# Recognition of a Bacterial Phosphatase Surface by a Helical Minibinder

The target is D,D-heptose 1,7-bisphosphate phosphatase from Lachnospiraceae, possibly one domain of a longer protein. Its partner is a designed minibinder of 68 residues.

Target sequence: MKKAVFLDRDGTINVDHGYLYRREDFIYTEGAVEALRILEELGYLLIIVTNQSGIARGYYSEEDFEKLNRWMLRDLAQKGVRVAKTYFCPHYPQGRIERYAVECECRKPGTGMFRKAQKEWDLDMEQSFAVGDRLRDLSICYEYGVQGIWLGGDDTNRAGQGMVRPLWTAENLLQAAEKITLAIRR

Starting binder sequence: QEFEREFFRKFFLLAGKATKKQEKIFLEMLDEFAEKNGLSGKPSSEVEKERDELFELMREIIEADPDR

Backbone model:
Amino acid sequence: MKKAVFLDRDGTINVDHGYLYRREDFIYTEGAVEALRILEELGYLLIIVTNQSGIARGYYSEEDFEKLNRWMLRDLAQKGVRVAKTYFCPHYPQGRIERYAVECECRKPGTGMFRKAQKEWDLDMEQSFAVGDRLRDLSICYEYGVQGIWLGGDDTNRAGQGMVRPLWTAENLLQAAEKITLAIRR
Amino acid sequence: QEFEREFFRKFFLLAGKATKKQEKIFLEMLDEFAEKNGLSGKPSSEVEKERDELFELMREIIEADPDR
């Protein structure tokens, strides 16, 4: 079985400007590319799992999202980072675009995208991580033993402390990669 | 085990509706509940009632925030 790092995109890989769909607005977060390189070198499949409710809201199309995603994946590849797959959810129940204005299993905190990735890649979820800046990115941790890392601001001292089941914290994706590196070497 | 799994499932579904500011508050509430009651083993009826009260409070906080 293979191991993965599940990654949110907005606020984790790129700076979150709200409903980002244009290449010219795309900015990597500080240390993101280096972090992704570290994780790939450690043997993890890099899998992006992202809510894209802007599609249901009518702010941009699936084609707009796919175009940006193809550019980002190519840019990362030129920087030595291979992303195995991007999964996205275009749905939002209160969306303007009727075919996307639905309840679904894929929109985080729903785990449908993670479960699809698990099946497609034959993943060892107990050896896998999920990283995101929102708690909804980490919902998979309670179903499959995935270790969650929350990028929730400056309160980074909560990593794995107390009785909260395995939710580490980190300031950014680079620190998350460093914590994963340390956990492996123990 | 089953209590813990269903607790986290419901907690994260509710927390997924939270604003970024509310997420820290919800994690503090989770820590307090877990420290007081534990999450492993079969819960007493009192622990189940406190869980339900915790989730209701989370809903109220989400609904009260004008930026929701």

The site centers on a target helix containing Leu135, Ser139 and Tyr142. Beside it lie a strand with Trp150, a loop with Asp133 and Arg134, and another loop running from Val164 to Thr169. It therefore offers both greasy surface and charge.

The binder met it with two helices. On helix 1, Phe8, Arg9, Phe12 and Ala15 lay along the target's helix. On helix 2, Lys20 and Glu23 paired with the target's Asp133 and Arg134, Leu27 covered Leu135, Trp150 and Leu167, and Asp31 faced Arg158. The structures were computed, and every change in binding was likewise a prediction, not a measurement. Each variant below is compared with the working design, the best found up to that point.

## Glu23 to Tyr and Leu39 to Tyr

Glu23, on the binder's helix 2, formed a salt bridge with the target's Arg134, and its side chain hydrogen-bonded to the backbone of Leu135. Leu39, in a loop, had no lasting contact with the target. The interaction between the target and the Glu23 to Tyr, Leu39 to Tyr variant was predicted to suffer badly, so the working design stayed as it was. The model gave no reliable placement for the variant, so no new contacts can be read. Tyr cannot replace the negative charge facing Arg134, which may be part of the reason.

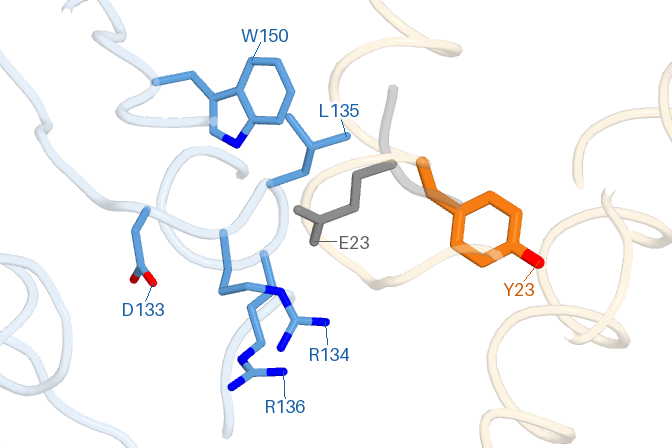
Glu23 to Tyr, laid onto the earlier design's pose, near the target's Arg134 and Leu135; the old side chain is gray, the new one orange and the target's residues blue. These views use one predicted model apiece and draw its polar contacts as dashes; some don't hold up in repeat predictions, and the text doesn't count them.

## Phe8 to Met and Asp31 to Tyr

Phe8, on helix 1, packed against the target's Tyr142 and Arg165. Asp31, on helix 2, made a salt bridge with the target's Arg158. The binder was altered by both mutations, and its grip on the target was thereby tightened, according to the prediction. Both were carried forward. Met8 now rested on the target's Pro166. Tyr31 covered Arg158 and Pro166, and its side chain hydrogen-bonded to the backbone of Leu167. The aromatic ring and hydroxyl of Tyr probably suit this mixed surface better than a lone charge, though the two mutations were not separated.

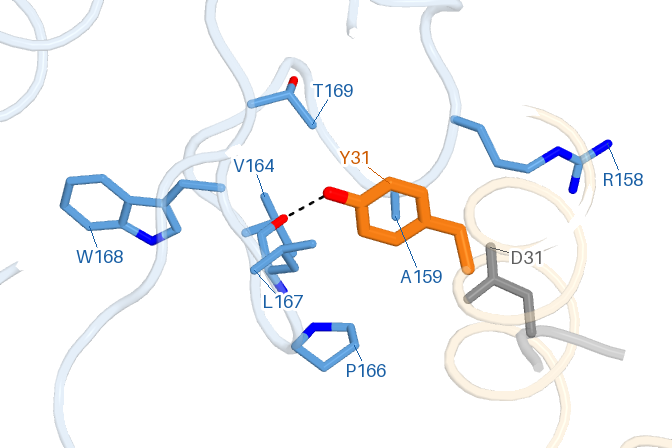
Asp31 to Tyr, with the target's Arg158, Pro166 and Leu167.

## Arg9 to Met, Leu13 to Ala and Lys20 to Val

Arg9 only grazed the target's Tyr142, and Leu13 had no steady contact; both are on helix 1. Lys20, at the start of helix 2, formed a salt bridge with the target's Asp133 and lay against Arg134. On the computed ranking I'd call this trio a loser for binding the target, by a plain margin, and none of it was kept. Met9 packed on Tyr142 and Ala13 touched nothing, while Val20 kept only Arg134. Losing the positive charge opposite Asp133 is a likely contributor.

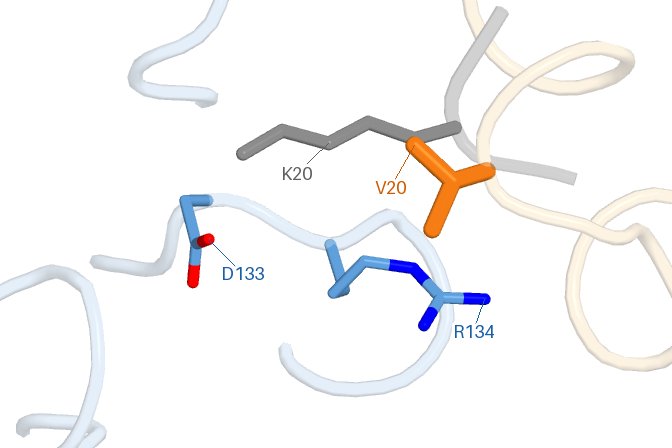
Lys20 to Val, beside the target's Asp133 and Arg134.

## Phe12 to Ile, Gly16 to Asp and Thr19 to Ser

Phe12, on helix 1, packed on the target's Leu138, Ser139, Tyr142 and Leu167. Gly16, near the end of that helix, lightly touched Pro109 and Arg136, and Thr19, in the following loop, grazed Arg134. The form of the binder with all three mutations was predicted to grip the target far more tightly, and it became the working design. Ile12 now reached Leu135 as well as Ser139 and Tyr142. Asp16 packed on Pro109 and made a salt bridge with Arg136, while Ser19 changed little. The new charge pair at Arg136 probably helped, but the share due to each mutation is unknown.

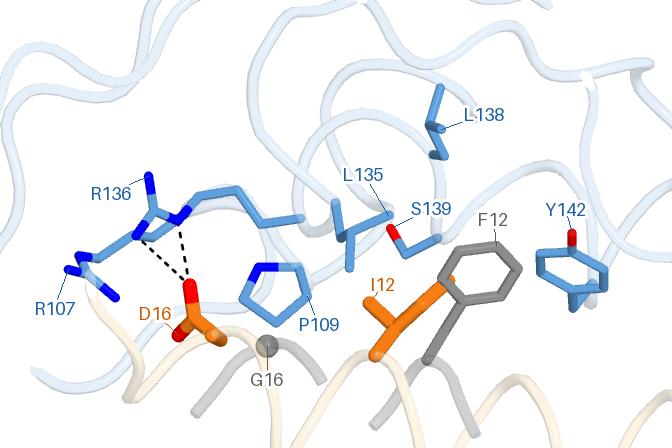
Phe12 to Ile and Gly16 to Asp, with the target's Pro109, Leu135, Arg136 and Tyr142.

## Lys20 to Asp, Glu23 to Met and Glu28 to Asp

All three positions are on helix 2. Lys20 was paired with the target's Asp133, Glu23 with Arg134 and Glu28 with Arg158. Once these mutations were introduced, the binder became a much weaker one by prediction, and the working design was retained. Asp20 and Asp28 made only slight contact with Arg134 and Arg158, and Met23 kept only Leu135. The whole pose shifted, with contacts lost elsewhere. The variant gave up favorable charge pairs and set Asp20 near a target Asp, which may explain much of the loss.

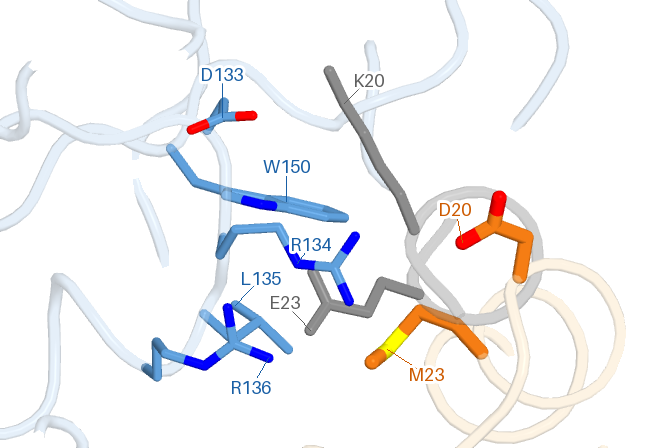
Lys20 to Asp and Glu23 to Met, near the target's Asp133, Arg134 and Leu135.

## Leu27 to Ile, Asn37 to Phe and Leu54 to Phe

Leu27, in the middle of helix 2, packed on the target's Trp150. Asn37, late in the same helix, and Leu54, on helix 3, had no steady contact with the target. The interaction between the target and this triple variant was predicted to benefit, and all three mutations were carried forward. Ile27 packed on Leu135, Trp150 and Leu167, whereas Phe37 and Phe54 still touched nothing. The branched Ile may fill this greasy spot better, but an indirect effect of the two Phe residues cannot be excluded.

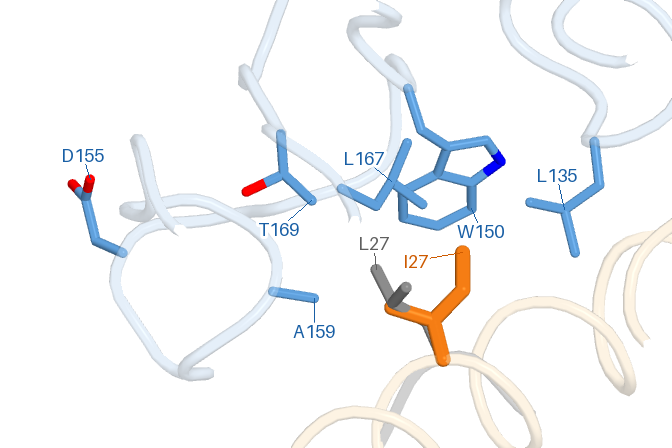
Leu27 to Ile, among the target's Leu135, Trp150 and Leu167.

## Arg5 to Tyr and Ile27 to Val

Arg5, near the start of helix 1, packed on the target's Tyr142. Ile27 covered Leu135, Trp150 and Leu167. The binder was altered by these two mutations, and its grip on the target was thereby tightened, again as a prediction. Both entered the working design. Tyr5 still packed on Tyr142, Val27 kept all three of its neighbors, and the binder's Leu30 gained contact with Leu167. Pairing one aromatic ring with another at Tyr142 is a plausible source of the gain, though Val27 may share in it.

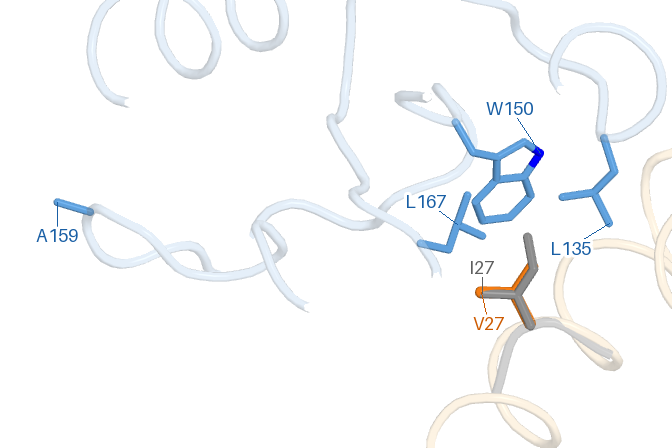
Ile27 to Val, against the target's Leu135, Trp150 and Leu167.

## Met8 to Leu and Val27 to Met

Met8 now packed on both Tyr142 and Pro166 of the target, and Val27 on Leu135, Trp150 and Leu167. From the prediction I'd call this pair a clear loser for binding the target, far behind the working design, which did not change. Leu8 kept only Pro166, and Met27 lost Leu167. The binder's Ile12 also lost Leu135 and Leu138, and Arg9 its hydrogen bond to the backbone of Tyr142. The longer, more flexible Met may fit position 27 less well than a compact branched residue.

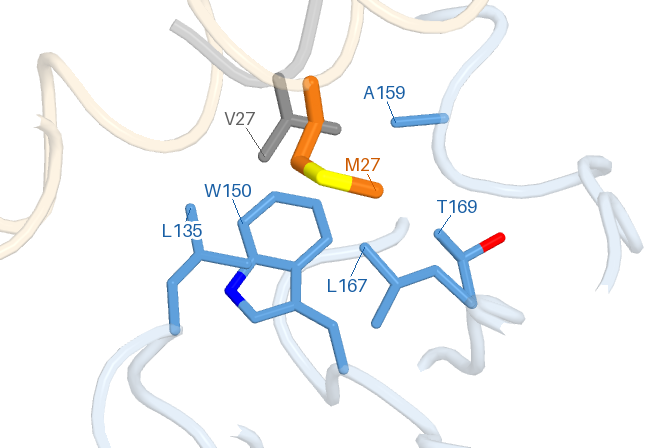
Val27 to Met, near the target's Leu135, Trp150 and Leu167.

## Ser19 to Asp, Leu30 to Tyr and Leu39 to Tyr

Ser19, in the loop between helices 1 and 2, touched the target's Arg134 only lightly. Leu30, on helix 2, packed on Pro166 and Leu167, and Leu39, in the loop beyond it, packed on Pro166. The form with these three mutations was predicted to grip the target far less tightly, and none was adopted. Asp19 behaved much as Ser19 had, Tyr30 made only faint contact with Pro166, and Tyr39 made none. The binder's Glu4 also lost its salt bridge with Arg165. Replacing two greasy side chains with more polar ones probably cost contact around Pro166.

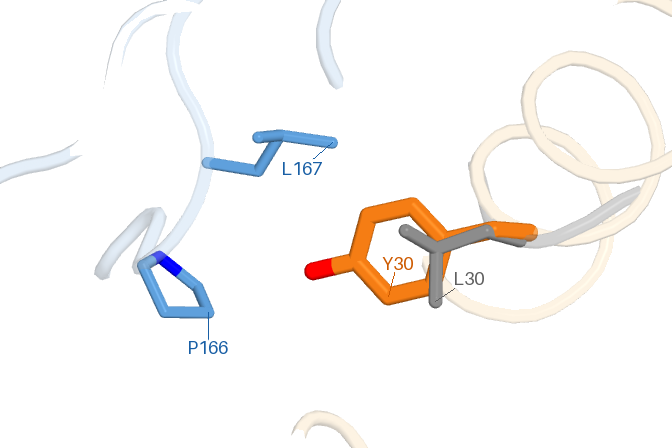
Leu30 to Tyr, beside the target's Pro166 and Leu167.

## Met8 to Val, Ala18 to Tyr and Lys24 to Asn

Met8 packed on the target's Tyr142 and Pro166. Ala18, in the loop after helix 1, hydrogen-bonded to Arg134 through its own backbone, and Lys24, on helix 2, lay against Trp150. Once these mutations were introduced, the binder became a far weaker one in the prediction, and the working design stood. The model could not place the variant reliably, so the contacts do not show which mutation did the harm.

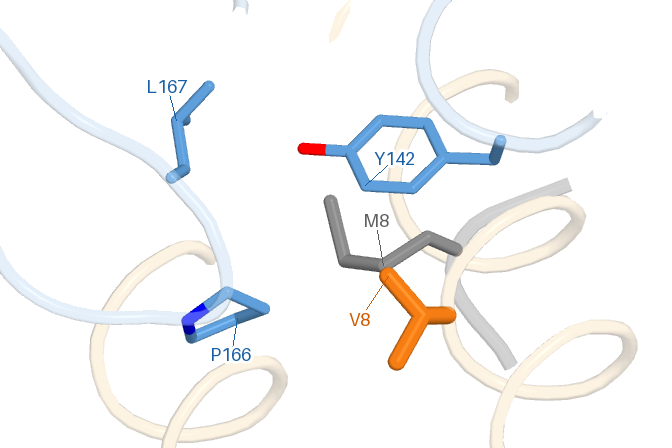
Met8 to Val, laid onto the earlier design's pose, near the target's Tyr142 and Pro166.

## Arg9 to Glu, Asp16 to Tyr and Glu23 to Asp

Arg9 packed on the target's Tyr142, and its side chain hydrogen-bonded to that residue's backbone. Asp16 paired with Arg136, and Glu23 with Arg134. The interaction between the target and this triple variant was predicted to suffer severely, and nothing was carried forward. Again no dependable pose emerged. Tyr16 cannot supply the charge facing Arg136, and Asp23 is shorter than Glu; either could matter, as could the reversed charge at position 9.

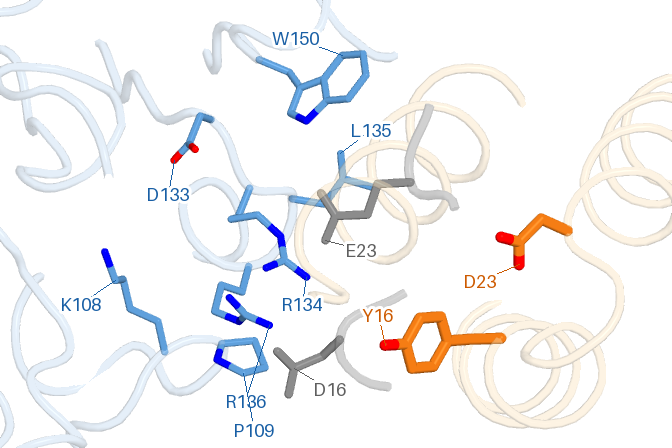
Asp16 to Tyr and Glu23 to Asp, laid onto the earlier design's pose, near the target's Arg134 and Arg136.

## Tyr5 to Arg and Met8 to Glu

Tyr5 packed on the target's Tyr142, and Met8 on Tyr142 and Pro166. The binder was altered by both mutations, and its grip on the target was thereby greatly loosened, as modelled. The working design kept Tyr5 and Met8. Arg5 only skimmed Tyr142 and Glu143, and Glu8 held on to Pro166 alone. The binder's Arg9 also lost its hydrogen bond to the backbone of Tyr142. A charged Glu is probably a poor substitute for greasy Met here.

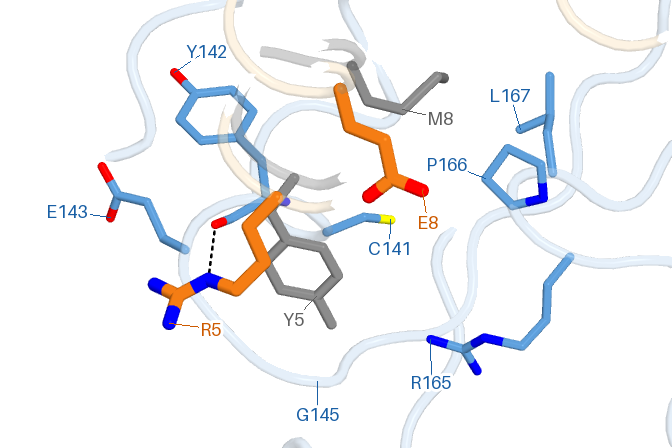
Tyr5 to Arg and Met8 to Glu, with the target's Tyr142, Glu143 and Pro166.

## Gln1 to Glu and Ser19 to Asp

Gln1, at the binder's start, barely reached the target's Arg165, and Ser19 had similarly slight contact with Arg134. On the prediction I'd call this pair neutral for binding the target, so the working design was left alone. Glu1 and Asp19 touched the same residues just as lightly. Asp16 and Lys20 lost some packing but kept their salt bridges. Positions with so little contact probably have little influence.

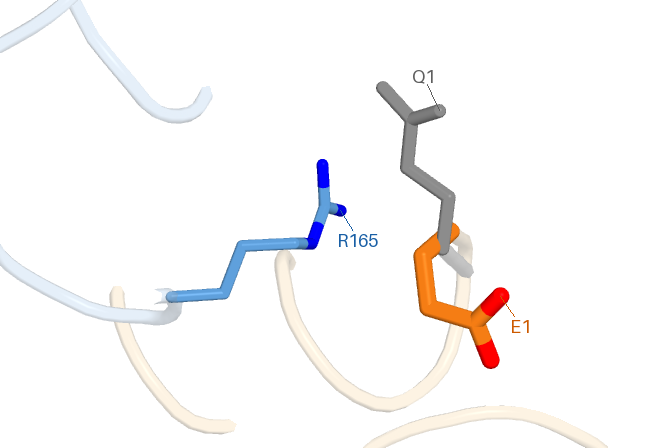
Gln1 to Glu, near the target's Arg165.

## Ile12 to Asn, Lys20 to Gln and Leu30 to Phe

Ile12 packed on the target's Leu135, Leu138, Ser139 and Tyr142. Lys20 held Asp133, and Leu30 lay on Pro166 and Leu167. The form with these mutations was predicted to grip the target far less tightly, and all three were dropped. Asn12 kept only Tyr142 and Gln20 only Arg134, while Phe30 retained both its neighbors. Arg9 lost its contacts with Tyr142. Polar Asn is likely to be a poor match for the greasy surface under position 12, and Gln lacks the charge of Lys.

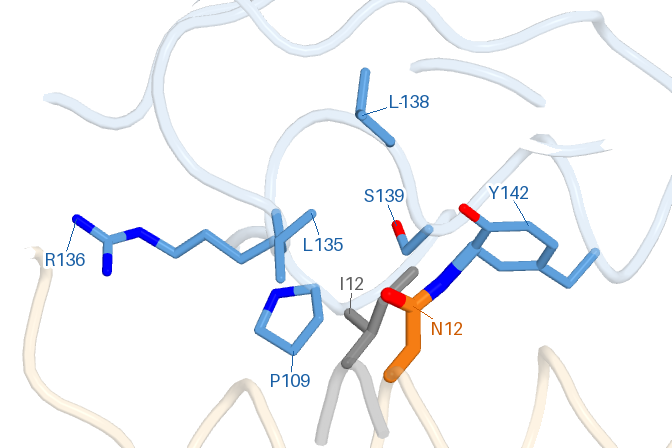
Ile12 to Asn, near the target's Leu135, Leu138 and Tyr142.

## Phe11 to Met and Ser19 to Glu

Phe11, on helix 1, packed on the target's Leu135, while Ser19 just brushed Arg134. Once both mutations were introduced, the binder became a much weaker one by prediction, and the working design was unchanged. No trustworthy pose was obtained, so the contacts do not explain the result. Asp at position 19 had been tolerated alongside another mutation, which casts some suspicion on the loss of Phe11, but Glu is longer than Asp and the question stays open.

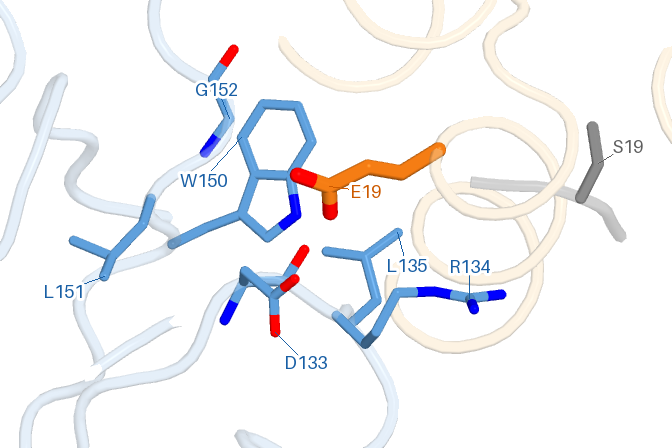
Ser19 to Glu, laid onto the earlier design's pose, near the target's Arg134.

## Leu13 to Ile, Lys20 to Arg and Lys24 to Val

Leu13, on helix 1, packed on the target's Pro109. Lys20 paired with Asp133, and Lys24 lay against Trp150. The interaction between the target and this variant was predicted to be essentially unaffected, and the working design was kept. Ile13 lost Pro109, but Arg20 preserved the salt bridge with Asp133 and Val24 still covered Trp150. Arg carries the same positive charge as Lys, which probably explains why the exchange was tolerated.

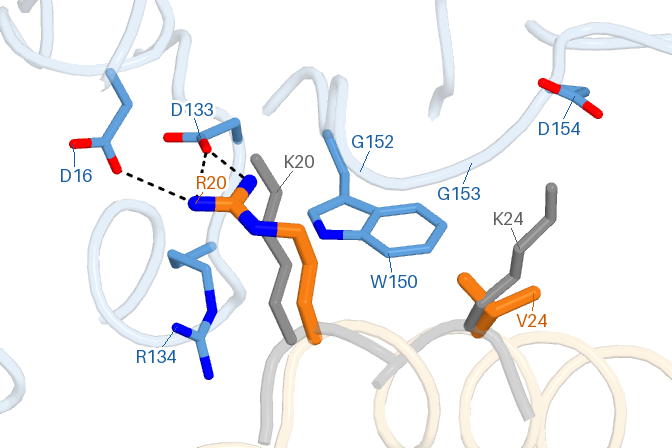
Lys20 to Arg and Lys24 to Val, with the target's Asp133, Arg134 and Trp150.

## Glu4 to Lys, Tyr5 to Lys and Asp16 to Lys

Glu4, near the start of helix 1, formed a salt bridge with the target's Arg165 and packed on Pro166. Tyr5 lay on Tyr142, and Asp16 paired with Arg136. The binder was altered by three new Lys residues, and its grip on the target was thereby much loosened, according to the model. None was carried forward. Lys4 made only weak contact around Arg165, Lys5 still packed on Tyr142, and Lys16 kept only Pro109. Placing positive charges near the target's Arg165 and Arg136 probably worked against binding.

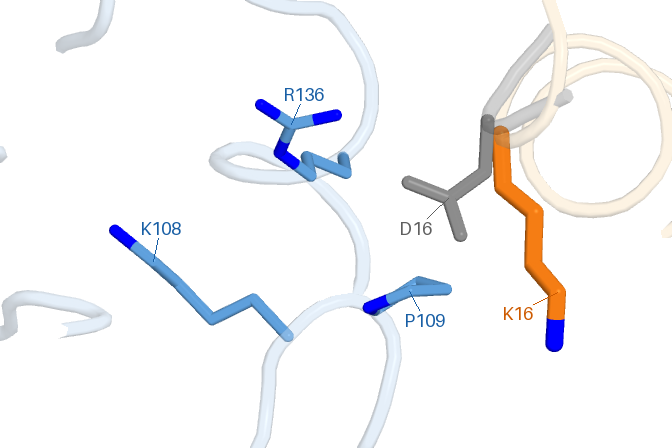
Asp16 to Lys, near the target's Pro109 and Arg136.

## Ile12 to Phe and Asp16 to Ser

Ile12 packed on the target's Leu135, Leu138, Ser139 and Tyr142, and Asp16 made its salt bridge with Arg136. On the computed result I'd call this pair a loser for binding the target, and by a wide margin; the working design kept Ile12 and Asp16. Phe12 touched Leu138, Cys141 and Tyr142 but no longer Leu135. Ser16 still packed on Pro109 and Arg136, but without a charge. The lost salt bridge is a likely factor, as is the bulk of Phe12.

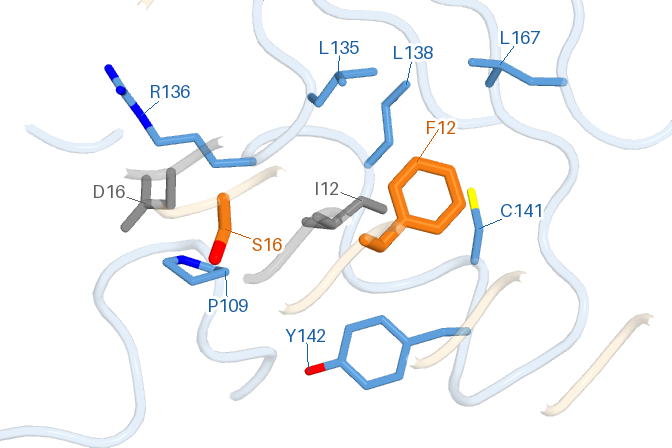
Ile12 to Phe and Asp16 to Ser, with the target's Leu135, Arg136, Leu138 and Tyr142.

## The best design

The best design overall was the one established by Arg5 to Tyr and Ile27 to Val. It differs from the start by Arg5 to Tyr, Phe8 to Met, Phe12 to Ile, Gly16 to Asp, Thr19 to Ser, Leu27 to Val, Asp31 to Tyr, Asn37 to Phe and Leu54 to Phe. It was predicted to bind far better than the starting design.

Final binder sequence: QEFEYEFMRKFILLADKASKKQEKIFVEMLYEFAEKFGLSGKPSSEVEKERDEFFELMREIIEADPDR

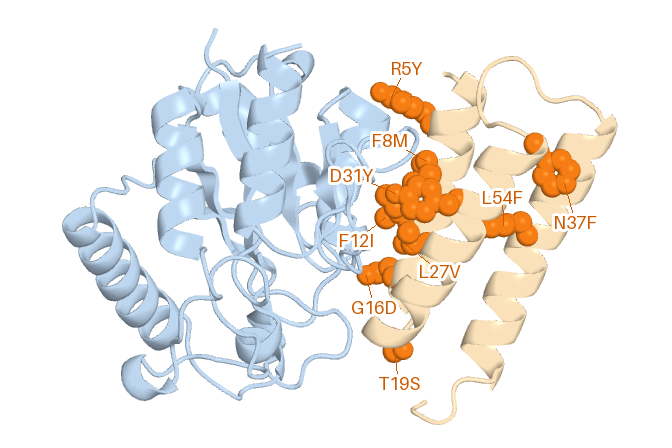
The whole final complex, with the target pale blue, the binder pale orange and the side chains that differ from the start shown as orange spheres.

## What this target wants from a binder

The predictions favor a binder that matches the target's charges around a greasy center. Position 20 should be positive, facing Asp133: Lys and Arg both served, while variants with Val, Asp or Gln fell behind. Position 23 favors Glu, which reaches Arg134 and the backbone of Leu135; variants with Tyr, Met or Asp all did much worse. Position 16 favors Asp opposite Arg136, and position 4 favors Glu opposite Arg165. Lys at either place is best avoided.

Between these charges, position 27 favors a compact branched side chain, Val or Ile, against Leu135, Trp150 and Leu167. Position 12 favors Ile; Asn and Phe appeared only in losing variants. Met at position 8 and Leu at position 30 suit the surface around Pro166 and Leu167. Tyr at position 5 lies well on Tyr142, Arg9 adds a hydrogen bond to that residue's backbone, and Tyr31 adds one to the backbone of Leu167. Positions 1 and 19 touch the target lightly, and small changes there seem to matter little, although Glu19 appeared in a losing variant.

These lessons carry a shared doubt. Every variant combined at least two mutations, so the evidence for any single side chain is a pattern across variants, not an isolated test. The safest reading is to keep the charge pairs, keep the center greasy and well fitted, and change one contact residue at a time.